The target, a ferritin-like domain-containing protein from Haladaptataceae: MTENNRDDERPEESIEALTENLGGGSDSRRGFLKKGATASAAGLGLSAGAGNVAASGDGDETTTQAEGQDEVNPVAVLNYALVLERLEATFYTRGLEEFSEDEIESSDIAGNFGETVQSSLYDQLTTIRDHEQSHVDYLVKTIEKLGGDPVSADQVSFAFPLESPSGFIKTGQTLETTGVSAYDGAINLLKQDNLLTAAATVATVEGRHSAYLNGLTGKSPFPRAFDNAKPPAEILPLVAPFVEGDVKELLEIV

The starting design, a 63-residue minibinder: MKTDKEKFLEELKEFFANGAEDTGDQLEFVIDSPLSKKLFEDPEYFEKYLEIFRAEMKRRRER

Folding the sequences together gives this model.
Amino acid sequence: MTENNRDDERPEESIEALTENLGGGSDSRRGFLKKGATASAAGLGLSAGAGNVAASGDGDETTTQAEGQDEVNPVAVLNYALVLERLEATFYTRGLEEFSEDEIESSDIAGNFGETVQSSLYDQLTTIRDHEQSHVDYLVKTIEKLGGDPVSADQVSFAFPLESPSGFIKTGQTLETTGVSAYDGAINLLKQDNLLTAAATVATVEGRHSAYLNGLTGKSPFPRAFDNAKPPAEILPLVAPFVEGDVKELLEIV
Amino acid sequence: MKTDKEKFLEELKEFFANGAEDTGDQLEFVIDSPLSKKLFEDPEYFEKYLEIFRAEMKRRRER
């Protein structure tokens, strides 16, 4: 199965791991192959411009969707994503070390649900952590293949509150929602089709993380028909409290 | 006389100390507040915001 998909426009080896994870899913690949690339790429979103995305209704619309710079270095965009993924991977790793399975599954948040949700909570958070680590690994390899230098774990340090098991889950919900906004706001800065497709597959997984944590924390898993895309200049200040030092000096995307 | 940015910093500090149950609530408040972008554009006020946010994170971790 994976062999049958090898020339599928997938980005290089970055996609190789994703393809193997799909395990050659049976017929879903033919729907994917007919894709979607035409519909989404046809750029109805392009013609709509930034304003369309701002189904926010806030009045000031769009925040901006200033036209991205067509010449933005993809390594800079990928390193921005990499730092956010390192933040999330570290957050879940430390929370799952700080709080035991019993503490998480007997937390105040878990107590709002029946046994099926409670008993799976630690395993689901562990799965999310593993996804974030996989995103880190993918971004590192992709940056290296482009000839760039990935931001290493030693170059960035994070601090997290980890106040309680319920606080860990609630902070996770907000970080995942922020991550969805970050990918949506950065995806238009990637001009190569293979990078665009890879970013879309990560963004949809982050959307599932966000939906799960929303449901746990009393929010709708499906809060809006269109997520709020935010550019790096809006995202970096939101995560800065968790980053020691100056995150903007670490990244050259702004 | 207090500017809008100074009033917003006081509002953040009050909410972080008394309204937010955890750091997720702190971050959500910042995300939802329309003055945050303006605050973040001014480096002096951004640093004050970071100090307030991180101080409350530390207090919660030590409770």

The binder's second, third and fourth helices meet a largely helical site on the target. Its nonpolar side includes P161, P237, L238, A240, P241 and F242, with T171, T174 and the charged E163, K170 and K219 nearby. Below, residues numbered above 150 are the target's, and the rest are the binder's unless stated. All structures and effects on binding are computed, not measured.

## Variant 1: L27→V/F53→V

Q: True or false: L27→V/F53→V binds less tightly than the starting design?

A: True, binding is predicted to be far weaker. In helix 2, L27 rests against T174, L238 and F242, whereas valine reaches only T174. In helix 4, valine keeps F53's contact with P241 but loses F242. The shorter side chains probably leave this greasy patch underfilled, though their effects can't be separated.

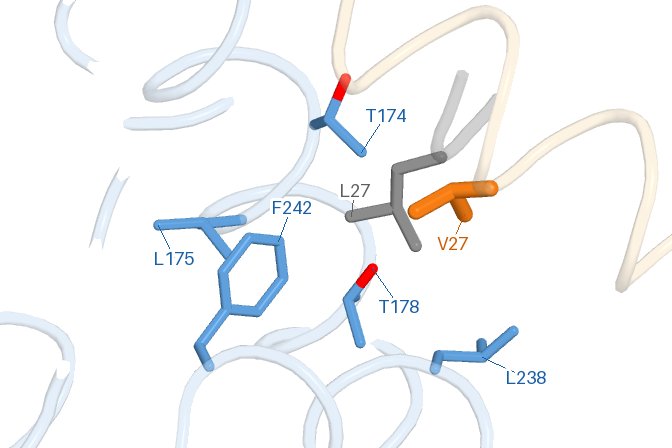
L27→V near target T174, L238 and F242, with the old side chain gray, the new one orange and target residues blue. These views use one predicted model apiece and draw its polar contacts as dashes; only those that persist from model to model count as bonds in the text.

## Variant 2: F46→L

Q: What is the expected effect of F46→L on binding?

A: Likely impaired relative to the starting design, still our current lead. The helix 4 phenylalanine spans P237 and A240, while leucine touches only P237. The ring's extra reach seems useful here.

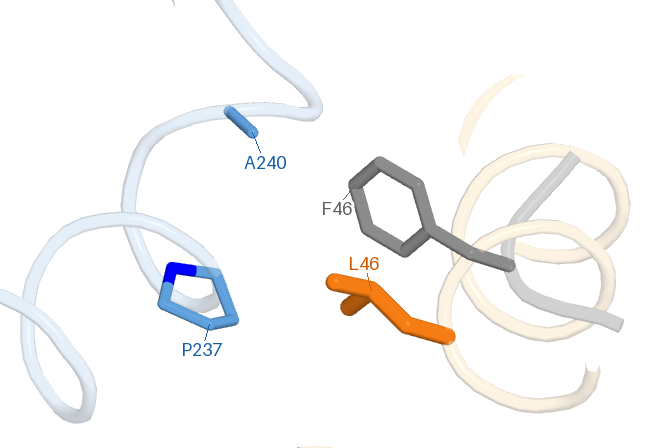
F46→L beside target P237 and A240.

## Variant 3: M57→L

Q: Would swapping in M57→L improve our hit?

A: Yes, a predicted improvement, and it becomes the current lead. Both side chains sit against P161, P241 and F242 from helix 4. Leucine is less flexible and may fill that space at a lower entropic cost. Elsewhere, L27 gains L175, and T23 trades P161 for T171.

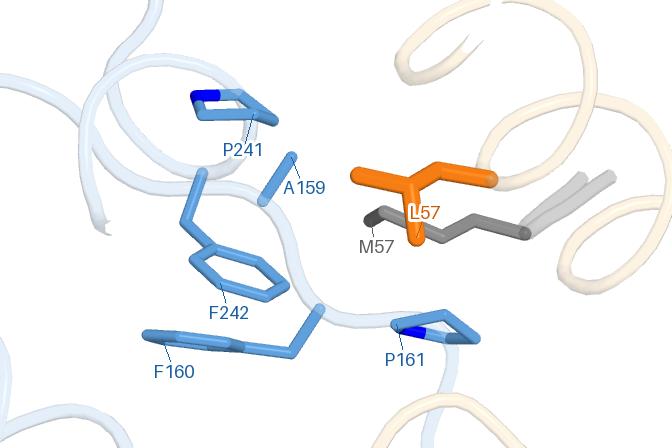
M57→L among target P161, P241 and F242.

## Variant 4: L12→F

Q: True or false: L12→F binds less tightly than the current lead?

A: True, and the predicted drop is large. Neither side chain at this helix 1 position makes lasting target contact, yet F46 loses A240 and R60 loses P161. The bulkier ring may disturb the binder's own packing.

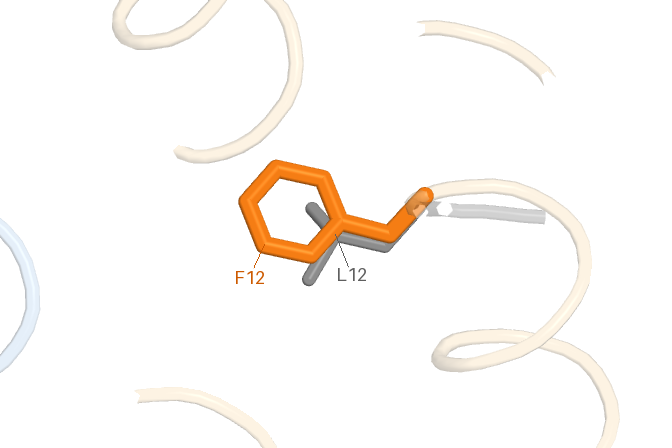
L12→F, with no target residue close enough to draw.

## Variant 5: E21→H/R61→K

Q: How is E21→H/R61→K expected to compare with the current lead?

A: Likely much impaired. Histidine, usually uncharged, gives up the salt bridge from loop residue E21 to K170. In helix 4, R61 lies against F160 and P161, which lysine only grazes. Either loss could be responsible.

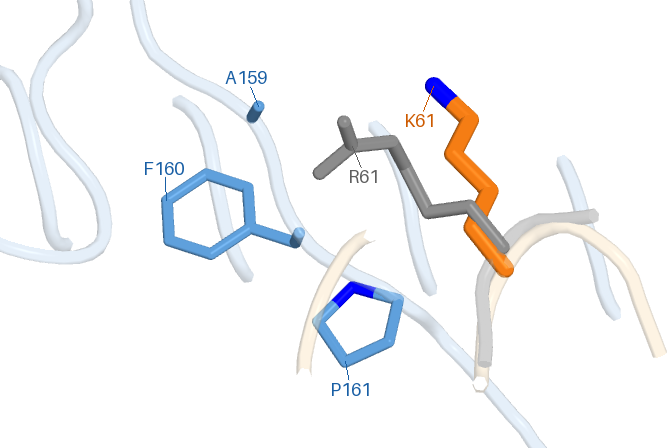
R61→K beside target A159, F160 and P161.

## Variant 6: E28→D/L39→V

Q: Would E28→D/L39→V give us a better binder?

A: No, it is predicted to be a lateral change, so the lead stays. In helix 2, aspartate preserves E28's salt bridge to K219 and adds a hydrogen bond to T174. In helix 3, valine loses L39's contact with P237. Gain and loss may cancel, or both may be minor.

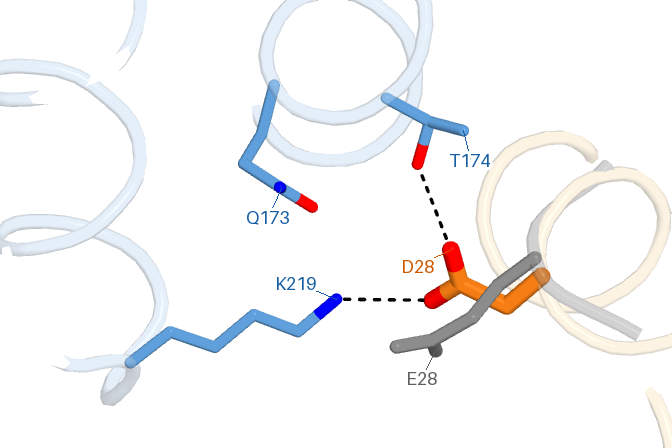
E28→D near target Q173, T174 and K219.

## Variant 7: D22→R/Y49→L

Q: True or false: D22→R/Y49→L binds less tightly than the current lead?

A: True, it is predicted to be far worse, with no reliable bound arrangement. In the lead, loop residue D22 pairs with K170, while Y49 in helix 4 touches P237 and P241 and hydrogen-bonds to the P237 backbone. Arginine could repel the lysine, and leucine cannot make that hydrogen bond, but the culprit is unresolved.

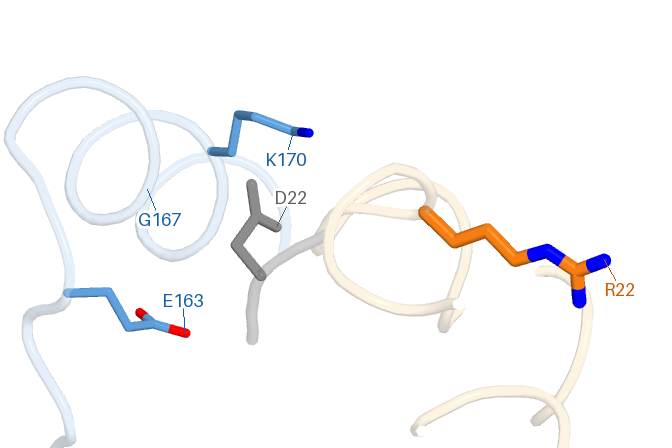
D22→R near target E163, G167 and K170, with the variant laid onto the earlier design's pose.

## Variant 8: L57→Y

Q: What binding outcome is expected for L57→Y?

A: Likely far weaker than the current lead. Tyrosine touches the same P161, P241 and F242, but R54 comes off P241, R60 leaves P161, and D22 ends up near the like-charged E163. A space that accepts methionine and favors leucine may be too tight for a large, polar-tipped ring.

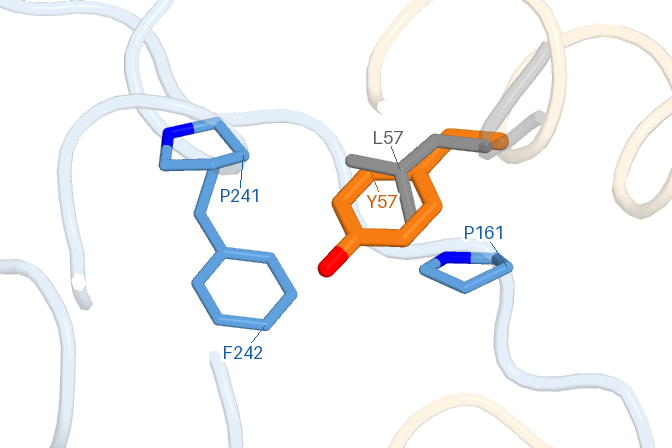
L57→Y against target P161, P241 and F242.

## Variant 9: S33→D

Q: Would switching to S33→D improve our hit?

A: No, a large predicted setback, and the complex can't be modelled with confidence. S33, in the loop after helix 2, has no persistent target contact, so the contacts offer no explanation. A charge here might unsettle the loop.

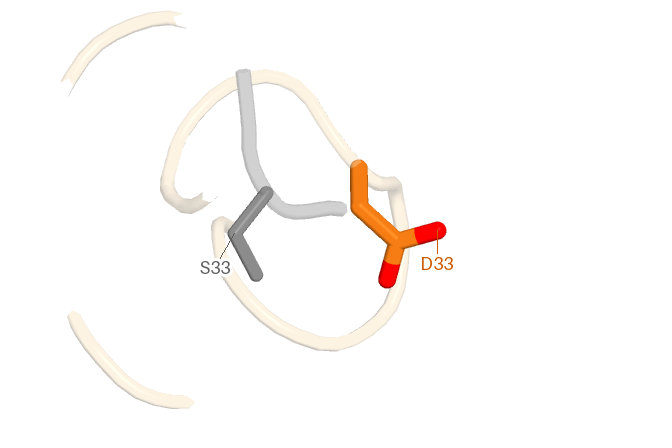
S33→D, laid onto the earlier design's pose, with no target residue close enough to draw.

## Variant 10: D22→N/T23→A

Q: True or false: D22→N/T23→A binds less tightly than the current lead?

A: False; it is predicted to bind more tightly and becomes the lead. Asparagine stays against G167 and K170 without the salt bridge. At the start of helix 2, alanine drops T23's side-chain hydrogen bond to E163 but keeps the backbone one, holds F242, and trades T171 for P161.

K170 also loses E21 and D25 as partners and pairs with E28 instead. Less acidic crowding or a snugger nonpolar fit could explain the gain, but neither substitution is tested alone.

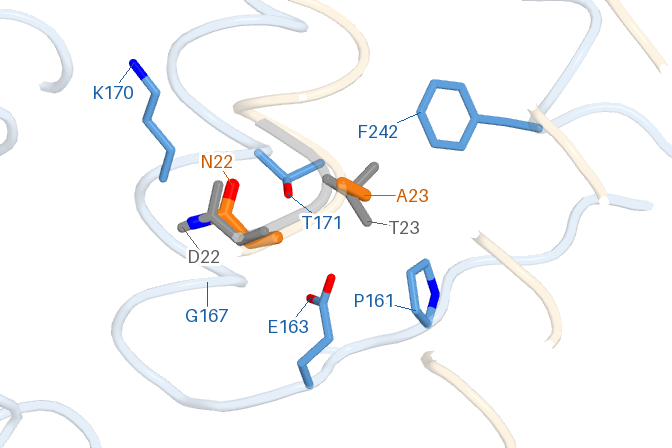
D22→N/T23→A near target P161, E163, G167, K170, T171 and F242.

## Variant 11: G24→H/I31→L

Q: How should we expect G24→H/I31→L to fare against the current lead?

A: Likely much worse, with no dependable pose. Both positions are in helix 2, where G24's backbone hydrogen-bonds to T171 and I31 leans on L238. So close an approach may leave no room for histidine, although leucine's different branching could also contribute.

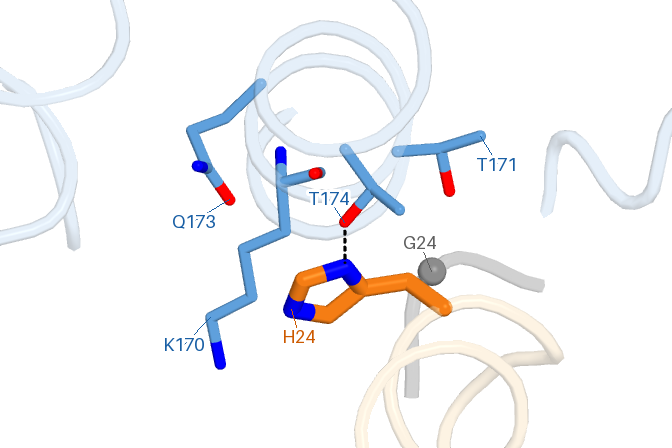
G24→H near target K170, T171, Q173 and T174.

## Variant 12: S36→A

Q: Would adopting S36→A improve our hit?

A: No, a predicted setback. S36 in helix 3 only brushes L238, alanine makes no lasting contact, and R60 loses P161. These small changes explain little; the hydroxyl may help support the binder's local shape.

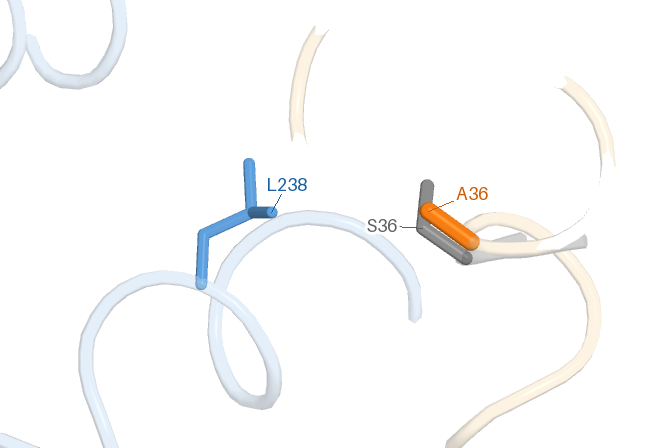
S36→A near target L238.

## Variant 13: L12→F

Q: True or false: L12→F, now made alongside N22 and A23, binds less tightly than the current lead?

A: True, predicted binding again falls sharply. Position 12 still stays clear of the target, but L39 loses P237, and F40 loses L236 and K248. A second penalty at a distance supports the idea that leucine helps position the contacting helices.

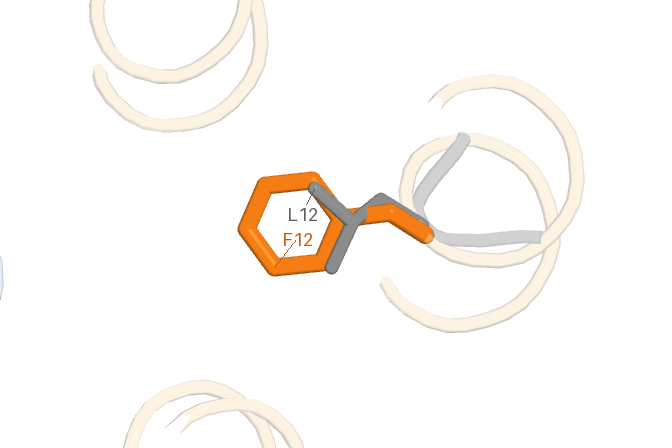
L12→F, with the old binder laid onto the new pose and no target residue close enough to draw.

## Variant 14: Y49→F

Q: What is the expected binding outcome of Y49→F?

A: Likely impaired relative to the current lead. Phenylalanine stays on P241 but loses both the packing against P237 and the hydrogen bond to its backbone. Only the hydroxyl is removed, which suggests that it anchors the ring. The leucine in variant 7 lacks it too.

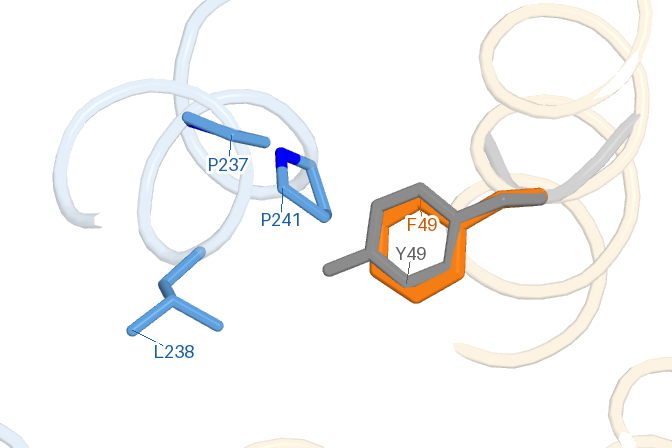
Y49→F beside target P237, L238 and P241.

## Variant 15: L27→F/D32→L

Q: Would replacing the current lead with L27→F/D32→L be an upgrade?

A: No, a major predicted setback that leaves the pose uncertain. In the lead, L27 fits among T174, L175 and L238, where a ring may be too bulky. D32, also in helix 2, has no regular target partner, but making it nonpolar could affect the fold. Either substitution may be at fault.

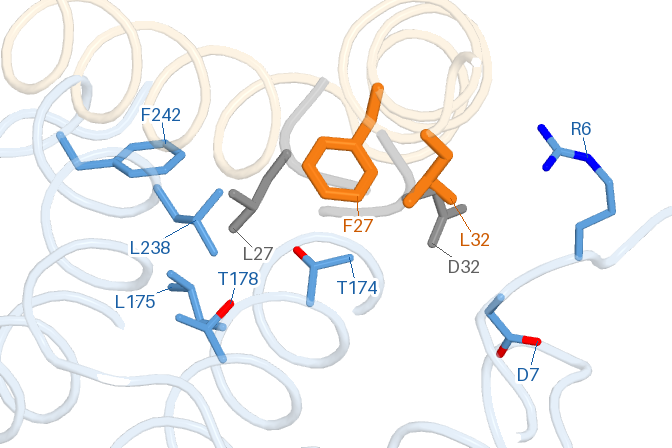
L27→F/D32→L, laid onto the earlier design's pose, with target residues including R6, D7, T174, L175, L238 and F242.

## Variant 16: Q26→A

Q: True or false: Q26→A binds less tightly than the current lead?

A: False; predicted binding is tighter, and this becomes the lead. Neither residue consistently touches the target, but alanine favors helices and may help helix 2 settle. G24 gains a backbone hydrogen bond to T174, L27 trades L175 for F242, and R61 reaches A159. Meanwhile, V30 leaves L238 and Y49 stops packing against P237, though it keeps its hydrogen bond.

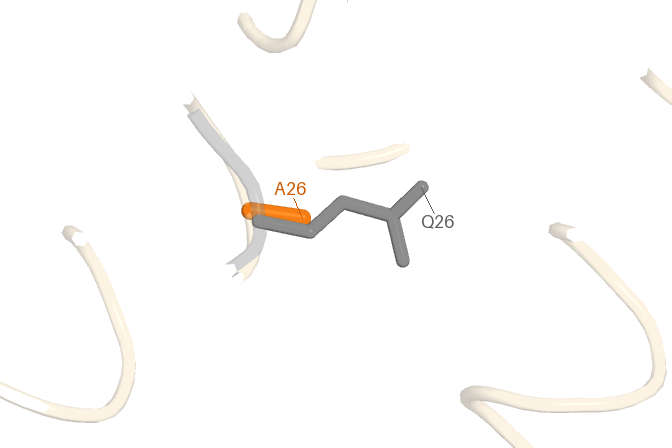
Q26→A, with no target residue close enough to draw.

## Variant 17: F40→W

Q: Where is F40→W expected to land relative to the current lead?

A: Likely comparable, so it isn't carried forward. From helix 3, tryptophan keeps F40's contacts with A233, L236, P237, K248 and V254 and adds V247, while G24 loses its bond to T174. There seems to be room for the larger ring, but no net benefit.

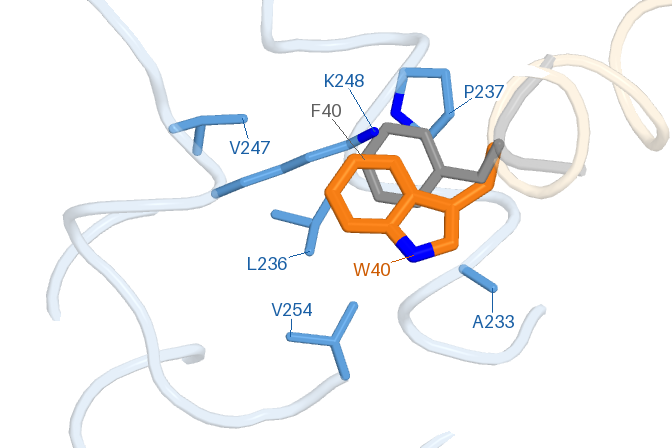
F40→W among target A233, L236, P237, V247, K248 and V254.

## What this target wants

The best design is variant 16, which carries D22→N/T23→A/Q26→A/M57→L and is predicted to bind far better than the start, with a confidently modelled interface.

Its sequence: MKTDKEKFLEELKEFFANGAENAGDALEFVIDSPLSKKLFEDPEYFEKYLEIFRAELKRRRER

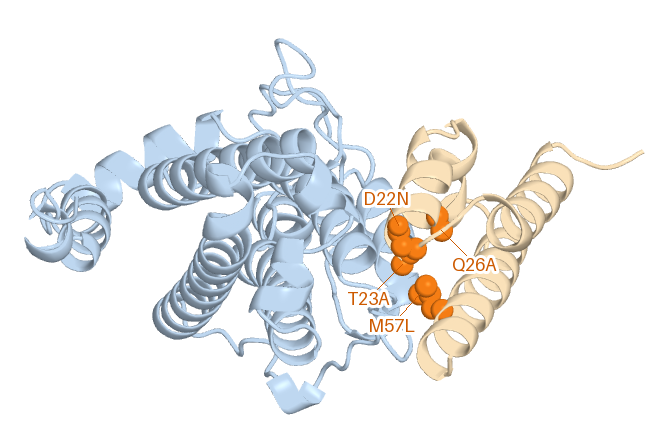
The final complex, with the target pale blue, the binder pale orange and side chains that differ from the start as orange spheres.

The predictions favor well-fitted nonpolar side chains over the target's P161 and P237–F242 surface: leucine at binder position 57, phenylalanine at 46, and either phenylalanine or tryptophan at 40. Tyrosine is preferred at 49, apparently for its hydrogen bond to the target backbone. L27, I31, F53 and R61 also line the interface and look worth keeping, though they were changed only in paired substitutions. R54, never varied, hydrogen-bonds to the backbone of A240, V243 and G245.

Around helix 2, the models favor small residues at 23, 24 and 26, with neutral N22 accompanying A23 and an acid at 28 facing the target's lysines. They disfavor tyrosine at 57 and the tested pairs that shrink or enlarge L27. They also penalize phenylalanine at 12, aspartate at 33 and alanine at 36, so positions with little or no target contact deserve care too.